Biochemist: How does a small helical protein grip a surface where acidic and basic side chains surround exposed hydrophobic ones? The target is a response regulator receiver protein from Rhodobacterales.

Its sequence is: MTTSSPRILLIDDCDADRYFFKRNLRKLDPEARLIEFAYADEALEYLKTPGKAPVDFIFVDIDMPRLNGFQFADVYHSLYPELKGHARLFVCSSSIDPTHRQRTEDHPDIDGFYEKPLSRDALNEIL

The starting minibinder, 67 residues long, is: QSNLSAEEYDEFIRAMAASVVRELSKQGIHYSKEFVYKIVKDLAKGVDPDDAKQIRRLKRAIIKRLQ

Structural biologist: It has to cover nonpolar surface while finding partners for the polar groups it buries. All the structures and binding effects here, however plausible, are computed rather than measured.

Biochemist: In the binder's first helix, Phe12 and Met16 both rest against target Phe20. What do Phe12→Trp and Met16→Val do?

Structural biologist: They give a large predicted gain, and this variant becomes the parent sequence. Both new residues still meet Phe20. A broader ring beside a shorter, branched side chain may fit it better, though neither substitution is tested alone.

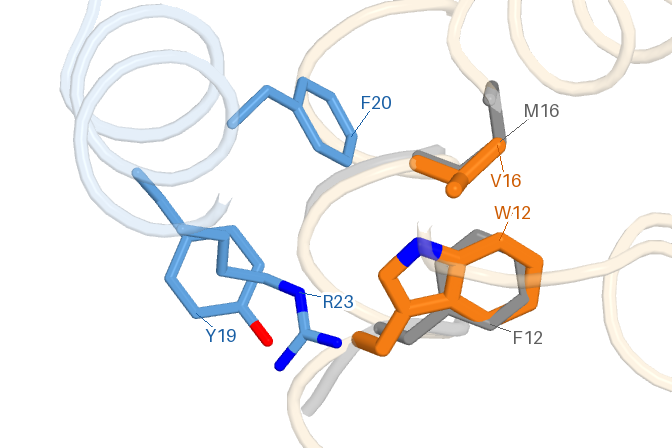
Phe12→Trp and Met16→Val near target Tyr19, Phe20 and Arg23, with old side chains gray, new ones orange and target residues blue. Here and below, any dashes link polar atoms that lie close in one sampled model; the text counts only contacts that most of the models share.

Biochemist: What about Trp12→Tyr, Pro49→Glu and Arg56→Asn? Trp12 contacts target Phe20, and loop residue Pro49 grazes target Arg23. Arg56, in helix 3, lies against target Glu115 and Lys116 and hydrogen-bonds to the Pro117 backbone.

Structural biologist: The variant ranks far lower, with no reliable bound structure. Asparagine may be too short to cover that stretch of the target.

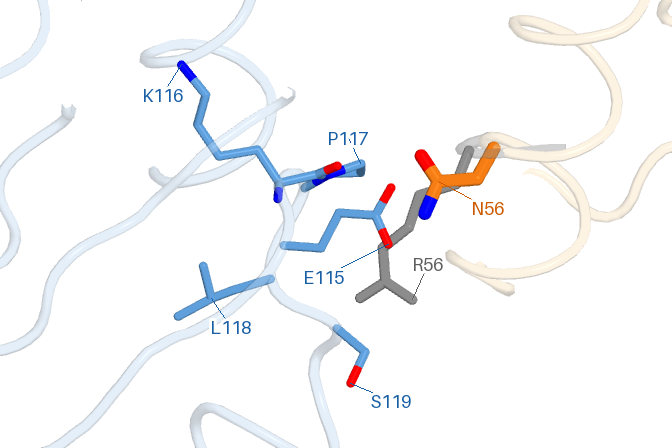
Arg56→Asn beside target Glu115, Lys116 and Pro117.

Biochemist: And Pro49→Asp with Arg56→Phe, starting from those same contacts?

Structural biologist: Predicted affinity falls steeply, again without a dependable placement. A rigid ring cannot reproduce arginine's hydrogen bond, but both variants also replace a proline that may shape the loop.

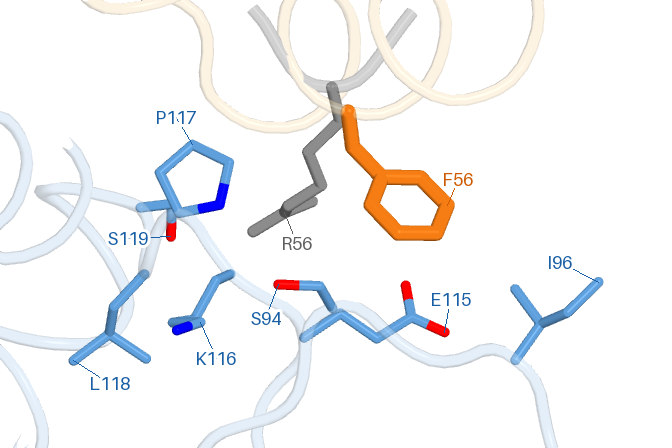
Arg56→Phe beside target Glu115, Lys116 and Pro117.

Biochemist: In helix 1, Glu11 leans on target Tyr19, while Glu23 hydrogen-bonds to target Ser94 and sits near the like-charged Asp17. What follows from Glu11→Ile and Glu23→Leu?

Structural biologist: A large predicted loss. The binder shifts: Ile11 meets target Ala16 and Phe20, Leu23 only brushes target Ile96, and binder Ala15 and Val16 leave Phe20. The glutamates may help keep the helix in register.

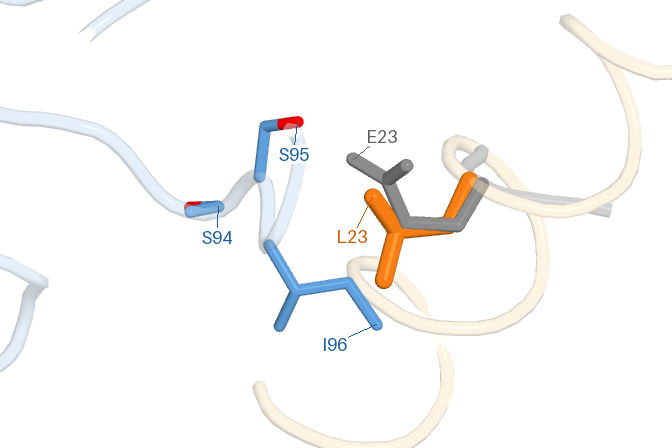
Glu23→Leu near target Ser94 and Ile96, with the old binder laid onto the new pose.

Biochemist: Binder Arg22 forms a salt bridge with target Asp13, and loop residue Asp50 with target Arg23 and Lys27. How do Arg22→Lys and Asp50→Leu fare, together with Glu11→Ser beside target Tyr19?

Structural biologist: They underperform heavily in silico, and the binder's position becomes uncertain. Removing the acid that faces two basic residues is a plausible cause.

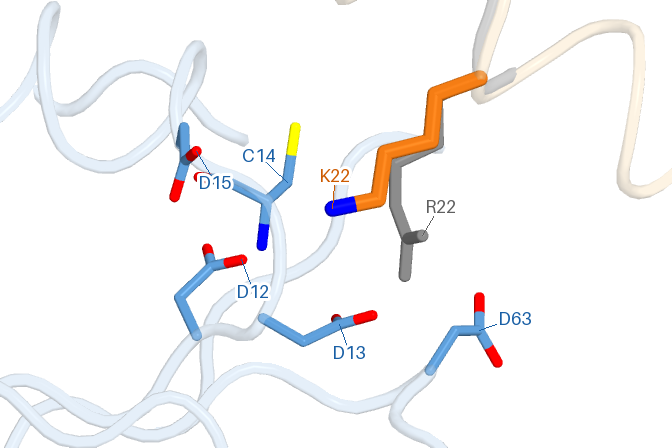
Arg22→Lys near target Asp13 and Cys14, with the variant laid onto the earlier pose.

Biochemist: Consider Glu8→Gln, Lys26→Leu, Ala52→Asn and Lys53→Asp. Glu8 skims target Tyr19, Lys26 pairs with target Asp63, Ala52 sits on target Pro117 and Ser119, and Lys53 has no stable partner.

Structural biologist: Predicted affinity increases, and all four enter the parent sequence. Asn52 contacts target Asn24, Pro117 and Leu118, hydrogen-bonding to the Leu118 backbone, while binder Asp50 gains a backbone hydrogen bond with target Arg120. These additions may outweigh the salt bridge lost by Leu26, which still touches Asp63, and binder Trp12's lost packing against target Phe20.

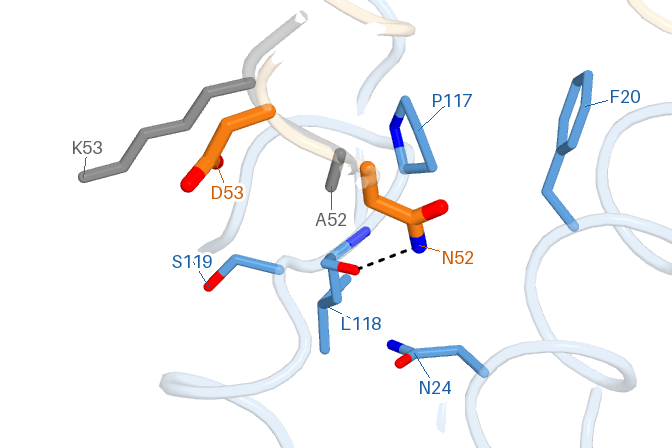
Ala52→Asn and Lys53→Asp near target Asn24, Pro117, Leu118 and Ser119.

Biochemist: What of Val20→Ser, Arg22→Lys and Arg60→Lys? Val20 makes no lasting contact, and the arginines pair with target Asp13 and Glu115, respectively.

Structural biologist: This variant ranks higher and becomes the parent sequence. Both lysines keep the salt bridges, Ser20 remains without a partner, and binder Ala15 picks up target Ala16. Such similar contacts don't clearly explain the gain, but Lys22 now looks an unlikely cause of the earlier loss.

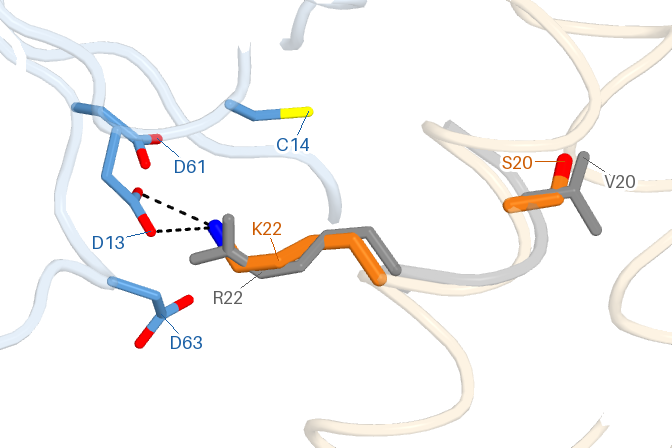
Arg22→Lys and Val20→Ser with target Asp13, Cys14, Asp61 and Asp63.

Biochemist: Binder Leu4 grazes target Arg23, Ala15 nestles among target Ala16, Tyr19 and Phe20, and Lys22 pairs with target Asp13. What happens with Leu4→Phe, Ala15→Tyr and Lys22→Leu?

Structural biologist: The predicted loss is large, and no convincing complex emerges. Tyrosine probably crowds the space alanine occupies, and leucine cannot form the salt bridge.

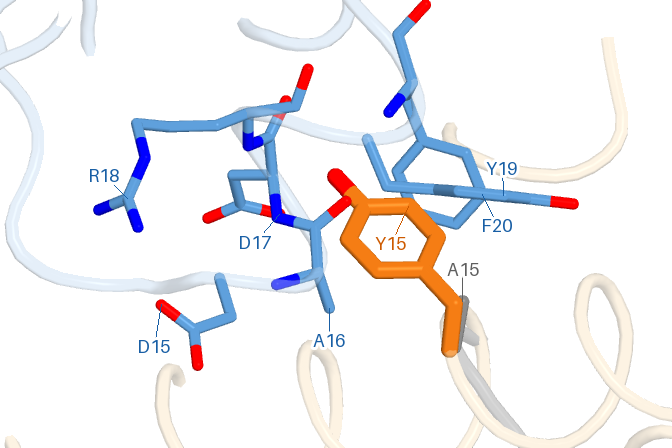
Ala15→Tyr near target Ala16, Tyr19 and Phe20, with the variant laid onto the earlier pose.

Biochemist: And Glu11→Lys, Asp53→Met and Arg56→Phe? The old residues respectively touch target Tyr19, skim Ser119, and lie along Glu115 and Pro117.

Structural biologist: That combination ranks far below the parent sequence. Lys11 keeps Tyr19, but Met53 has no steady partner and Phe56 hardly meets the target. Losing the hydrogen bond to Pro117, along with some packing by binder Asn52, may loosen helix 3.

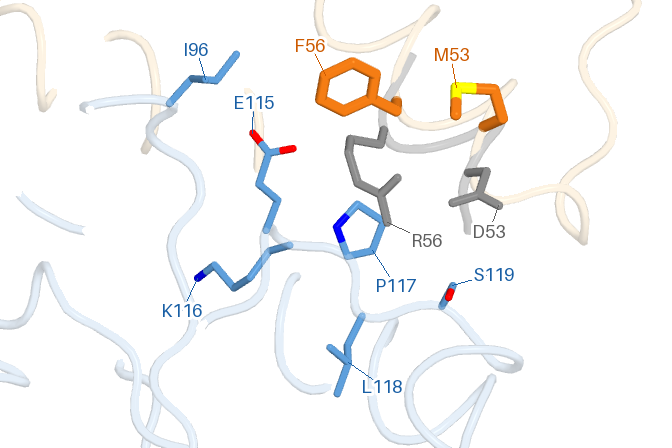
Arg56→Phe and Asp53→Met near target Glu115, Lys116, Pro117 and Ser119.

Biochemist: Binder Val16 touches target Phe20, Ser19 hydrogen-bonds to target Asp17, and Asn52 to target Leu118. How about Val16→Met, Ser19→Thr and Asn52→Ser?

Structural biologist: Predicted affinity decreases. Thr19 keeps its bond and joins Met16 against Phe20, which binder Ile55 leaves. Ser52 bonds to target Asn24 instead of Leu118. Either rearrangement could be responsible.

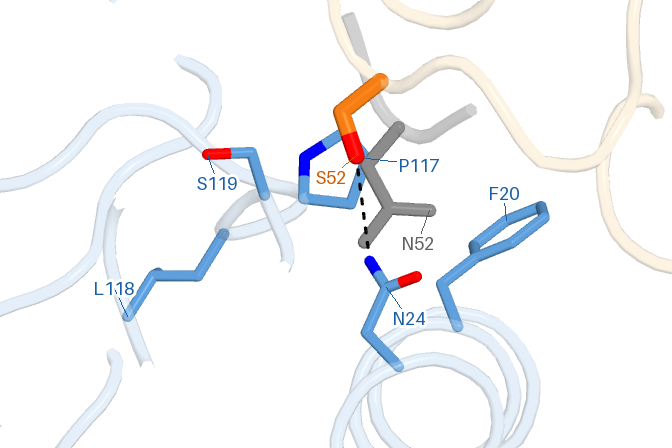
Asn52→Ser near target Asn24, Leu118 and Ser119.

Biochemist: Take Ser2→Trp, Glu11→Phe, Leu26→Lys and Asp50→Tyr. Ser2 has no regular contact, Glu11 and Leu26 meet target Tyr19 and Asp63, and Asp50 bridges target Arg23 and Lys27.

Structural biologist: In silico, it underperforms by a wide margin. Trp2 finds no partner, while Phe11 and Lys26 keep the same neighbours. Tyr50 rests against Lys27 but forfeits both salt bridges, probably the main cost.

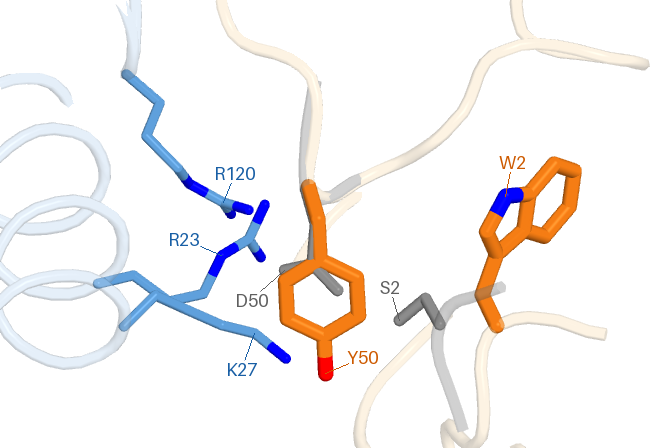
Asp50→Tyr and Ser2→Trp with target Arg23, Lys27 and Arg120.

Biochemist: What about Trp12→Ser, Asp50→Glu and Asn52→Thr? Trp12 now only brushes target Tyr19, Phe20 and Arg23, Asp50 holds its salt bridges, and Asn52 bonds to target Leu118.

Structural biologist: The variant ranks lower. Ser12 hydrogen-bonds to Arg23, but Glu50 pairs only with target Lys27, and Thr52 trades Leu118 for a bond to target Asn24. Side-chain length may therefore matter alongside charge at position 50.

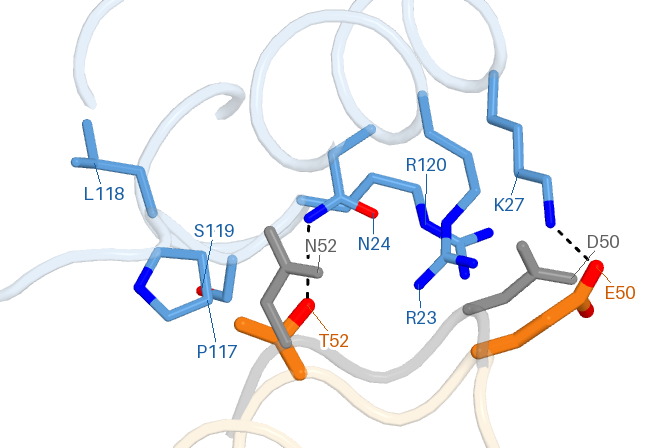
Asn52→Thr and Asp50→Glu near target Arg23, Asn24, Lys27 and Leu118.

Biochemist: Binder Ser19 bonds to target Asp17, and Lys60 pairs with target Glu115. What do Ser19→Gly and Lys60→Gln bring?

Structural biologist: A sharp drop in predicted affinity, with no trustworthy binding arrangement. Glycine lacks the hydroxyl and tends to destabilize helices, while glutamine lacks the charge, so both may contribute.

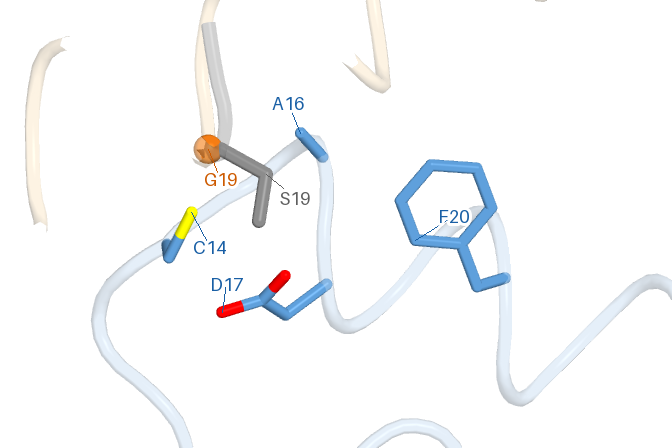
Ser19→Gly near target Asp17 and Phe20, with the variant laid onto the earlier pose.

Biochemist: And Glu11→Ser with Asn52→Asp, where the old residues meet target Tyr19 and the Leu118 backbone?

Structural biologist: There is a large predicted loss. Ser11 leaves Tyr19, Asp52 bonds to target Asn24 and the Arg120 backbone, and binder Ile55 loses target Phe20 and Pro117. Aspartate lacks asparagine's donor group, and its different bonding may draw helix 3 off that hydrophobic patch.

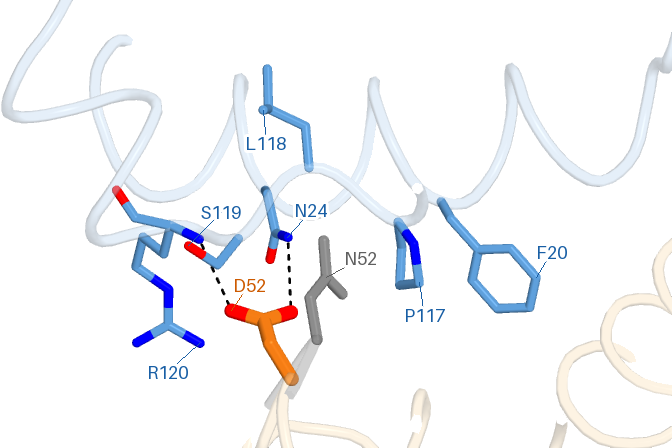
Asn52→Asp near target Asn24, Pro117, Leu118 and Arg120.

Biochemist: Binder Gln8 skims target Tyr19, and Asp50 pairs with target Arg23 and Lys27. How do Gln8→Tyr and Asp50→Met compare?

Structural biologist: They rank far lower. Tyr8 makes no stable contact, and Met50 touches both basic residues without balancing their charge. Since position 8 contributes little contact, the missing carboxylate is the likelier explanation.

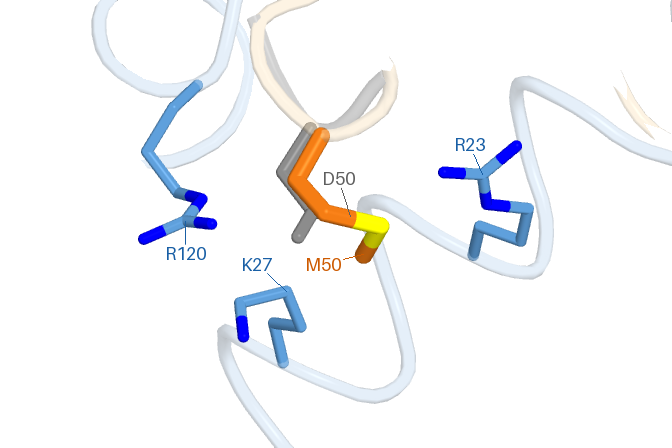
Asp50→Met beside target Arg23, Lys27 and Arg120.

Biochemist: What about Asn52→Ser with Arg56→Ile? The old residues bond to the target backbone at Leu118 and Pro117, respectively.

Structural biologist: Predicted affinity is essentially unchanged, so the parent sequence stays. Ser52 bonds to target Asn24 and both backbone sites, while Ile56 lies along target Glu115, Lys116 and Pro117. Serine may take over arginine's hydrogen bond while isoleucine supplies the packing.

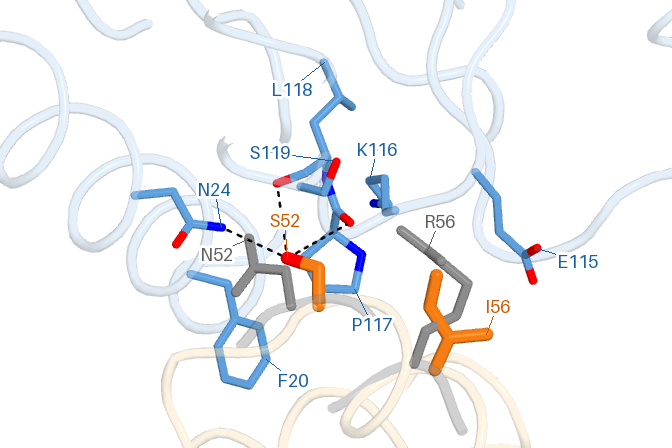
Asn52→Ser and Arg56→Ile near target Asn24, Glu115, Pro117 and Leu118.

Biochemist: Which design ranks highest overall?

Structural biologist: The one carrying Glu8→Gln, Phe12→Trp, Met16→Val, Val20→Ser, Arg22→Lys, Lys26→Leu, Ala52→Asn, Lys53→Asp and Arg60→Lys. It far outperforms the start in silico, with a confidently modelled interface.

Its sequence is: QSNLSAEQYDEWIRAVAASSVKELSLQGIHYSKEFVYKIVKDLAKGVDPDDNDQIRRLKKAIIKRLQ

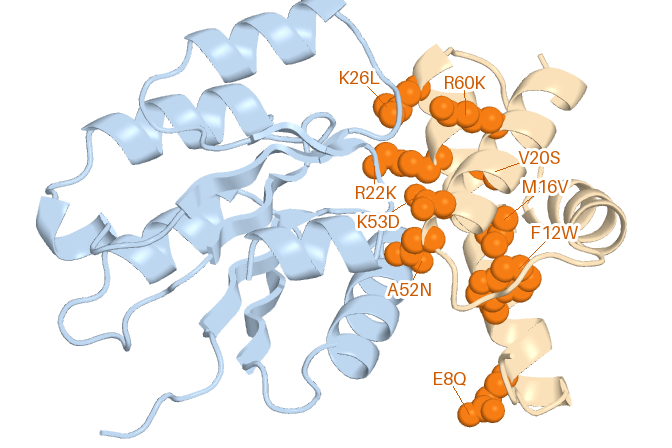
The final complex, with the target pale blue, the binder pale orange and side chains that differ from the start as orange spheres.

Biochemist: So what does this target want from a binder?

Structural biologist: The predictions favor compact nonpolar residues around target Phe20, namely binder Ala15, Val16 and Ile55, with complementary charges nearby. Binder Lys22, Lys59 and Lys60 face target Asp13, Asp17 and Glu115, respectively, and Asp50 faces target Arg23 and Lys27. They also favor a small hydroxyl at binder position 19 for target Asp17, and hydrogen bonds to the target backbone at Pro117 and Leu118, supplied by Asn52 with Arg56, or by Ser52 alongside Ile56.

In the binder, they argue against bulk at 15, glycine at 19, uncharged residues at 22, 50 or 60, aspartate at 52, phenylalanine or asparagine at 56, and replacing Glu11, Glu23 or Pro49. Every variant combines substitutions, so each preference is an inference, with the acid at 50 among the best supported.